Editing a minibinder against 3-oxoacyl-ACP reductase

The target is 3-oxoacyl-ACP reductase from Alphaproteobacteria.

Target sequence: MLVLAAGYGGTRKSVDAVSESEWRQVIDVTLTGVFQVCRAVVPHMCRIGRGRIVTVASLAAKEGRAGLAAFSAASAGIVAFTKALGKELGDTPLRANCVVWAAVDTEFLRAMPPAAVEAVVQRSPMKRLGTIAEFAELVAWLCSDACSYNSGAVFDLSGGQASY

Starting binder: SLDRIVAIPMSGHVEKITEEQLKLIIKDPKEIFKAIVKKLVGGVKPEYKVEKHKNYIRLTFRAKDDGIEILMIFFLAIDANAIRR

Here is the predicted structure of the unmutated complex.
Amino acid sequence: MLVLAAGYGGTRKSVDAVSESEWRQVIDVTLTGVFQVCRAVVPHMCRIGRGRIVTVASLAAKEGRAGLAAFSAASAGIVAFTKALGKELGDTPLRANCVVWAAVDTEFLRAMPPAAVEAVVQRSPMKRLGTIAEFAELVAWLCSDACSYNSGAVFDLSGGQASY
Amino acid sequence: SLDRIVAIPMSGHVEKITEEQLKLIIKDPKEIFKAIVKKLVGGVKPEYKVEKHKNYIRLTFRAKDDGIEILMIFFLAIDANAIRR
Repeated sequence: MLVLAAGYGGTRKSVDAVSESEWRQVIDVTLTGVFQVCRAVVPHMCRIGRGRIVTVASLAAKEGRAGLAAFSAASAGIVAFTKALGKELGDTPLRANCVVWAAVDTEFLRAMPPAAVEAVVQRSPMKRLGTIAEFAELVAWLCSDACSYNSGAVFDLSGGQASY
Repeated sequence: SLDRIVAIPMSGHVEKITEEQLKLIIKDPKEIFKAIVKKLVGGVKPEYKVEKHKNYIRLTFRAKDDGIEILMIFFLAIDANAIRR
């Protein structure tokens, strides 16, 4: 069982150029969206006595991205929300964990200018993009019954880029 | 059912989404979901639904196999406020 929350990053702007309405939109789509899905799903999973929740946050949650203050804040909020949820589920068979995701080799990323893609590659200590297969492998394990002692955990999928 | 949930942030800035843009936006999430489903339940064919809202699009991917239901939800923000400016 999978929940995906796609975040609206907004246009890259200095913090003084971000409108209040754009700030609210980023928070509402990215962070509030995750909360709303979890609020709807957790009671059902509790009734059936099983479930796995995986939230996904951007590496901006940990590192910040200049020009993306709202998105960075919302992504960090997803991490904290998942930790809180994971603690609440401790007396249940449910588990909730978070993946902090850096750039992955996708059609969306490949449509960017080659110089921008190369810059992303060079930020990773592994000097490559992650793959869809690598992401799917981690998420599948977190969604499996084998994921039994992880709850509120944060898993970096960043090629070593995450500093903590 | 709602046994496993993954949330993935997706960045984007569009005032309007054409059907061609929508096909591009769905492609990567669809490939991700197929890979996850293959590992969890061995390749059941996924279904998806697109819900358009004022400020965002929600993509829901679903696969069901013999008592296990897998759900993947994407939120893509649309800058509806650019129309008002």

Nothing here is measured experimentally; all structures and binding effects are computational predictions.

The first mutant is K39H/N55S/L71I. Binder Lys39 forms a salt bridge with target Glu137, Asn55 hydrogen-bonds to target Gln25 through the backbone, and Leu71 has no stable contact. Predicted binding is neither a gain nor a loss relative to the starting design, which remains the baseline. The pose shifts, His39 loses the salt bridge, Ser55 keeps its bond, and Ile71 gains a backbone bond to target Leu2, so gains and losses may cancel.

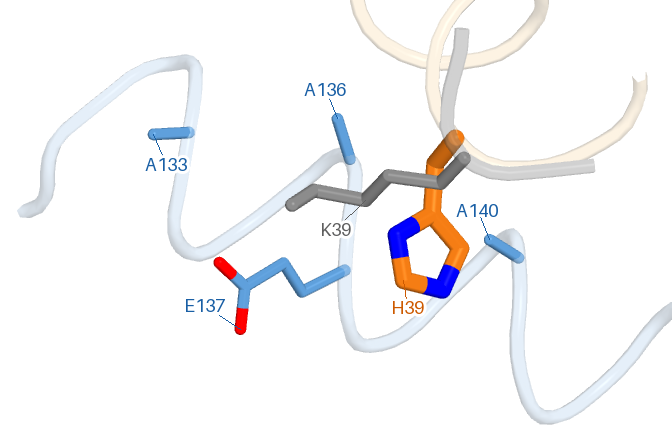
K39H near target Ala136, Glu137 and Ala140, with the old side chain gray, the new one orange and target residues blue. In every panel, a dashed line is a polar contact in that particular model; the text follows the consensus of the predictions, so the two can differ.

Next is I5L/I8V/L40F. On the binder's first strand, Ile5 touches target Val41 and Met45, and Ile8 touches Val56, Trp101 and Phe135; helical Leu40 meets target Ala140 and Cys143. This mutant loses on predicted affinity. Phe40 keeps those neighbors, but the pose shifts and Leu5 and Val8 leave theirs. Displacement of the strand probably matters, though no single edit can be blamed.

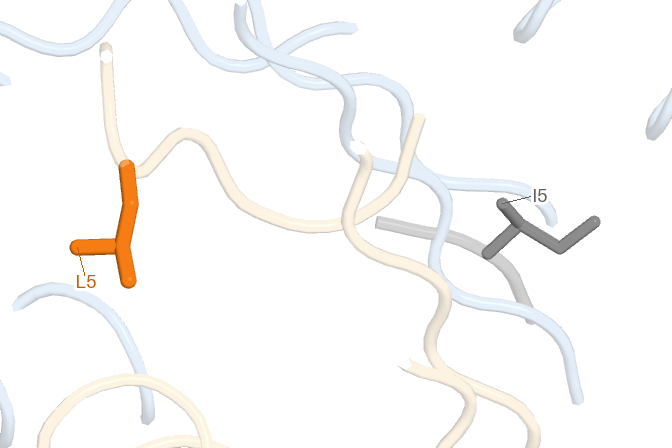
I5L, with the old binder overlaid on the new pose and no target residue close enough to draw.

I32T changes a binder helix residue nestled against target Trp101, Ile132 and Phe135. The predicted binding verdict is strongly unfavorable. No reliable pose emerges, probably because a smaller, polar threonine suits this hydrophobic patch poorly.

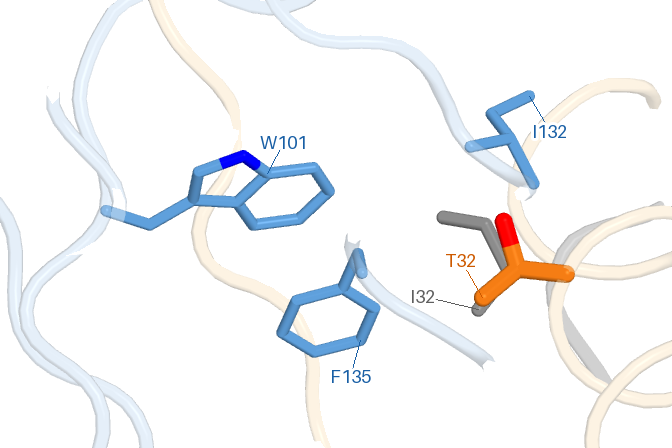
I32T beside target Trp101, Ile132 and Phe135.

R4E replaces a first-strand arginine that touches target Arg52, hydrogen-bonds to the Cys143 backbone and forms a salt bridge with Asp145. It is likely very detrimental to binding. The pose shifts, Glu4 finds no lasting partner, and binder Asp3 loses target Arg50 and Arg52. Repulsion from target Asp145 is a plausible cause.

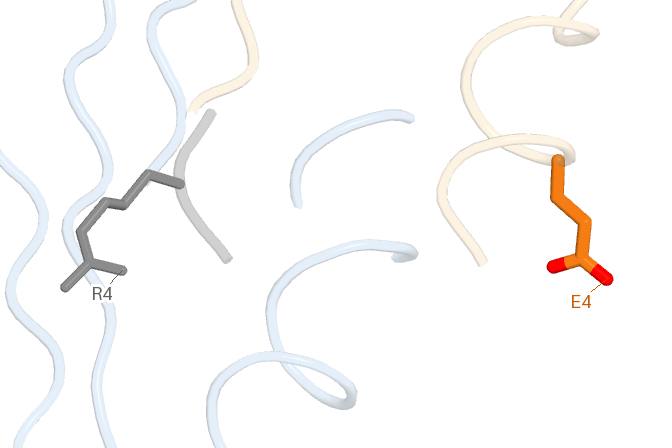
R4E, with the old binder overlaid on the new pose and no target residue close enough to draw.

In V6L/P9L/F74N, binder Val6 starts against target Val139, Pro9 grazes target Val56, and Phe74 has no consistent contact. Here the prediction is that binding is down. The binder docks differently, with Leu6 disengaged and Leu9 on target Val37. Larger side chains may upset the first strand's fit, but the edits cannot be separated.

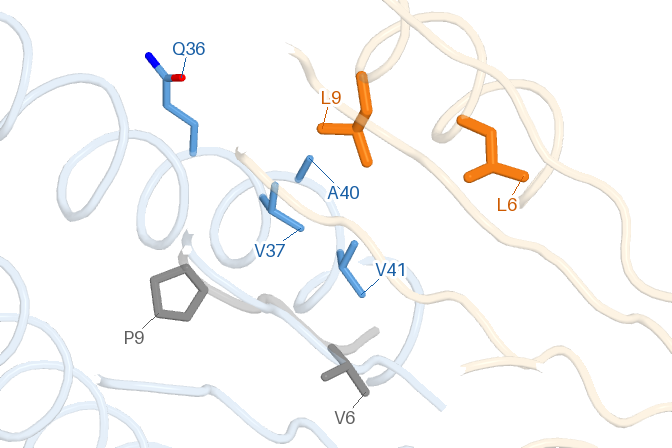
P9L and V6L near target Gln36, Val37, Ala40 and Val41, with the old binder overlaid on the new pose.

A7E alters a binder residue whose backbone pairs with target strand residues Val54 and Val56. In predicted binding, it is a step backward. The binder adopts another pose and Glu7 holds no stable contact, suggesting that a charge is hard to accommodate along this nonpolar strand.

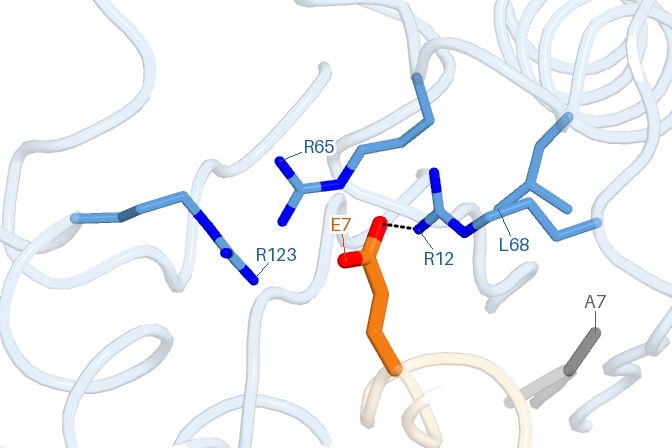
A7E near target Arg12, Arg65, Leu68 and Arg123, with the old binder overlaid on the new pose.

I70P/A80L changes a residue in the binder's fourth strand and another in a loop, neither in regular contact with the target. The mutant loses heavily on predicted affinity. No dependable pose is found. Proline lacks a backbone NH and could disrupt the binder's own sheet, although A80L may contribute.

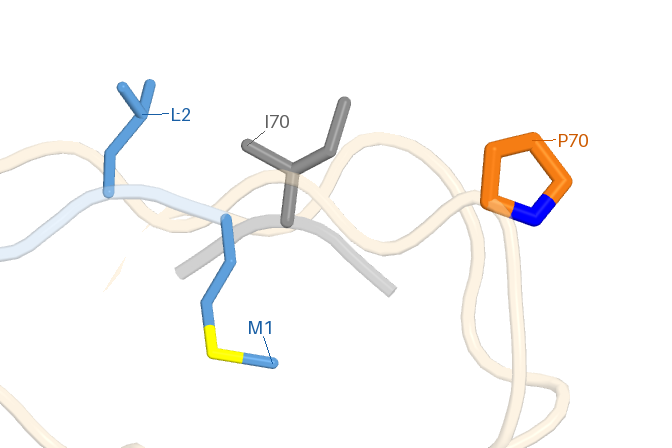
I70P near target Met1 and Leu2, with the mutant overlaid on the earlier pose.

I5L/V6I edits binder Ile5, which rests on target Val41 and Met45, and Val6, which rests on Val139. The computed verdict is favorable, and this becomes the baseline. Leu5 keeps its backbone bonds to target Arg52 and Val54 while touching Val37, Cys38, Val41 and Ile53, and Ile6 reaches Cys143 as well as Val139. Fuller packing on both faces of the strand probably helps. Leu5, seen earlier in a losing combination, is evidently acceptable in this one.

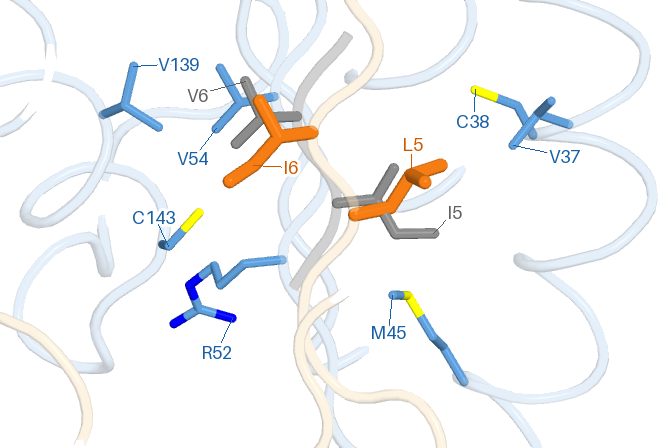
I5L and V6I among target Val37, Cys38, Met45, Arg52, Val54, Val139 and Cys143.

P9N replaces a binder proline that now lies against target Thr30, Val34 and Ile78. It is likely detrimental to binding. The strand slides, so Asn9 pairs with the target's Val54 and Val56 backbone while binder Asp3 loses its bond to Arg52. Asn9 retains only Val34 of the old neighbors, and a polar amide may be a poor match there.

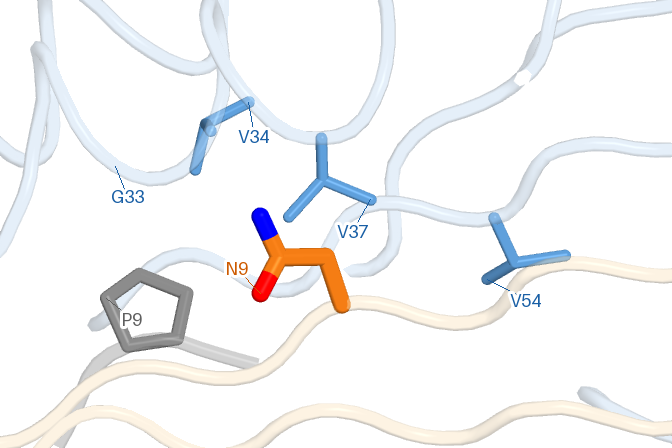
P9N near target Gly33, Val34, Val37 and Val54, with the old binder overlaid on the new pose.

L40M changes the binder leucine covering target Ala140, Cys143 and Ser144. Predicted binding is down. Met40 misses Ser144, the pose shifts, and binder Arg4 loses its salt bridge to target Asp145. Flexible methionine may seat the helix less firmly than branched leucine.

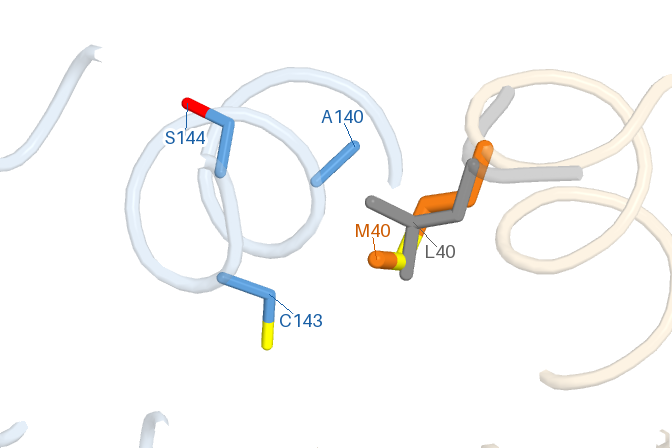
L40M beside target Ala140, Cys143 and Ser144.

L40A trims that same leucine on target Ala140, Cys143 and Ser144. In modelled binding, it falls behind the baseline. The pose shifts and Ala40 makes no lasting contact, presumably because it is too short.

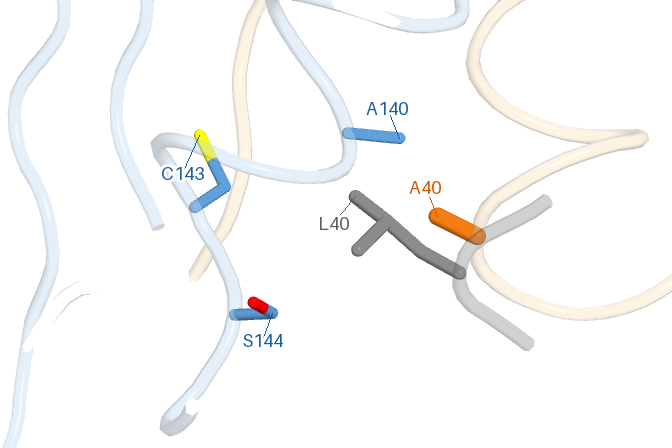
L40A beside target Ala140, Cys143 and Ser144.

R4N removes the binder arginine that contacts target Arg52, Cys143 and Asp145. This mutant wins on predicted affinity and becomes the baseline. Asn4 touches target Arg50, and the strand slides, bringing binder Leu2 to target Ile48, Leu5 to Met45 and Ala7 to Val41. The Asp145 salt bridge is therefore dispensable, and R4E more likely suffered from its negative charge than from losing arginine. Sliding alone cannot explain the gain, since P9N moves the strand similarly.

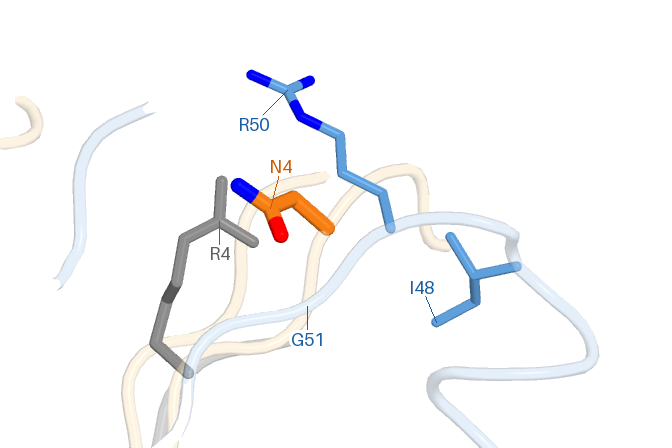
R4N near target Ile48, Arg50 and Gly51, with the old binder overlaid on the new pose.

D3Q/I8M edits binder Asp3, now only brushing target Ile48 and Arg50, and Ile8, now against target Val139 and Cys143. The predicted verdict is strongly unfavorable. The binder docks differently, with Met8 at target Ala5 and Trp101 and Gln3 scarcely engaged. Losing a strand-favoring, beta-branched isoleucine may be responsible, but neither edit is tested alone.

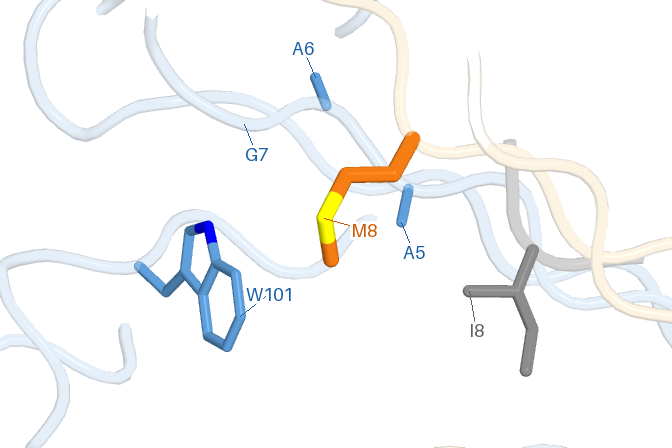
I8M near target Ala5, Ala6, Gly7 and Trp101, with the old binder overlaid on the new pose.

In P9T/S11T/E15S, binder Pro9 starts against target Val34, Val37 and Thr55, with a backbone bond to Val56. Ser11 hydrogen-bonds to target Thr30, and loop residue Glu15 touches target Gly10 and Thr11. The combination is likely beneficial for binding and is carried forward. Thr9 pairs with both Val54 and Val56, binder Thr11 touches target Thr30 and Ile78, and Ser15 makes little contact. Threonine supplies the backbone NH that proline lacks and suits strands better than asparagine, which may help, though the credit belongs to the set.

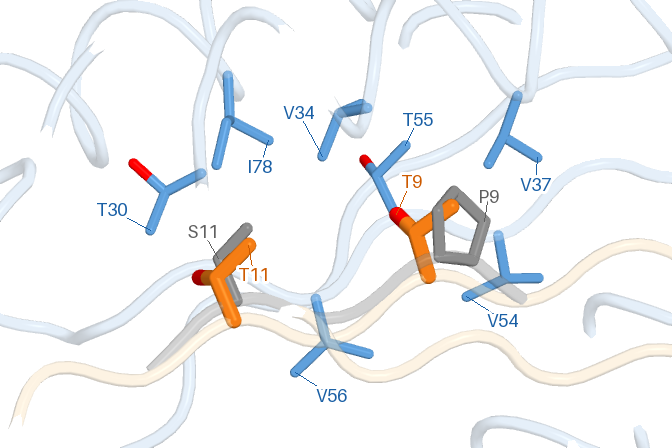
P9T and S11T among target Thr30, Val34, Val37, Val54, Thr55, Val56 and Ile78.

A7W enlarges the binder alanine that now touches target Val41 and pairs with Arg52 and Val54. Binding is predicted to go down. Trp7 keeps those contacts and reaches target Val37, but binder Leu5 loses Val41 and Thr9 loses Val37. The ring seems to crowd out its neighbors.

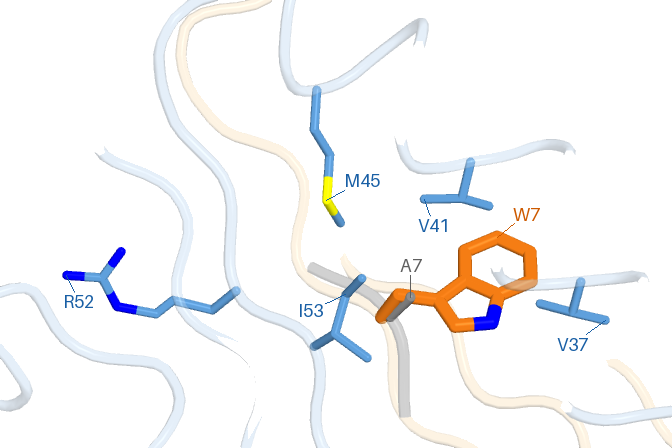
A7W among target Val37, Val41, Met45, Arg52 and Ile53.

F75L changes a residue on the binder's fourth strand that lies on target Val29, Gly33 and Val37. Predicted binding is about level, so the baseline stays. Leu75 trades Val37 for Val34, and binder Leu5 loses target Val41. This helix surface apparently accepts either an aromatic or an aliphatic side chain.

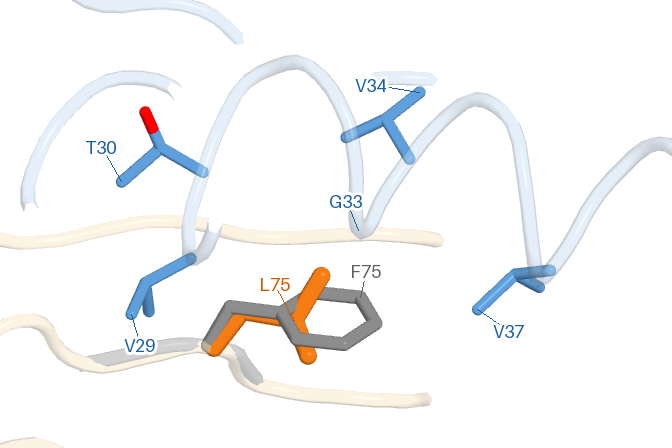
F75L against target Val29, Thr30, Gly33, Val34 and Val37.

The best design overall carries R4N/I5L/V6I/P9T/S11T/E15S. It is predicted to bind far better than the starting design, with a confidently modelled interface.

Final binder: SLDNLIAITMTGHVSKITEEQLKLIIKDPKEIFKAIVKKLVGGVKPEYKVEKHKNYIRLTFRAKDDGIEILMIFFLAIDANAIRR

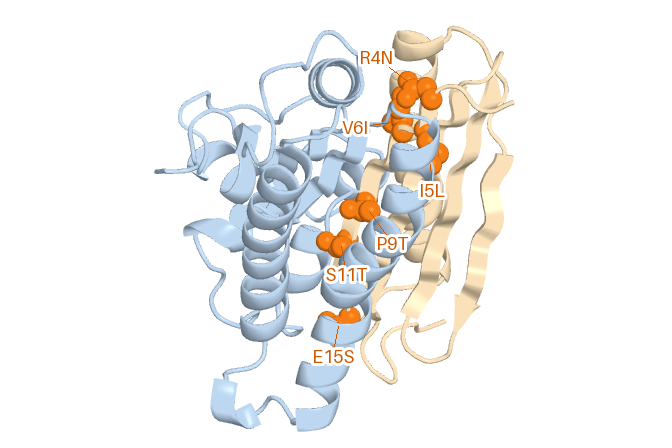
The final complex, with the target pale blue, the binder pale orange and side chains that differ from the start as orange spheres.

The predictions favor a binder strand that pairs with target Arg52, Val54 and Val56 through binder positions 5, 7 and 9. The preferred side chains are neutral asparagine at 4, leucine at 5 against target Val41 and Met45, isoleucines at 6 and 8 toward Cys143 and Val139, and a small alanine at 7. Threonines at 9 and 11 are favored together with Ser15.

On the binder helix, the predictions favor hydrophobic Ile32 against target Trp101, Ile132 and Phe135, and Leu40 against Ala140 and Cys143. Position 75 takes either phenylalanine or leucine over target Val29 and Gly33. They argue against glutamate at 4 or 7, tryptophan at 7, asparagine at 9, threonine at 32, methionine or alanine at 40, and probably proline at 70.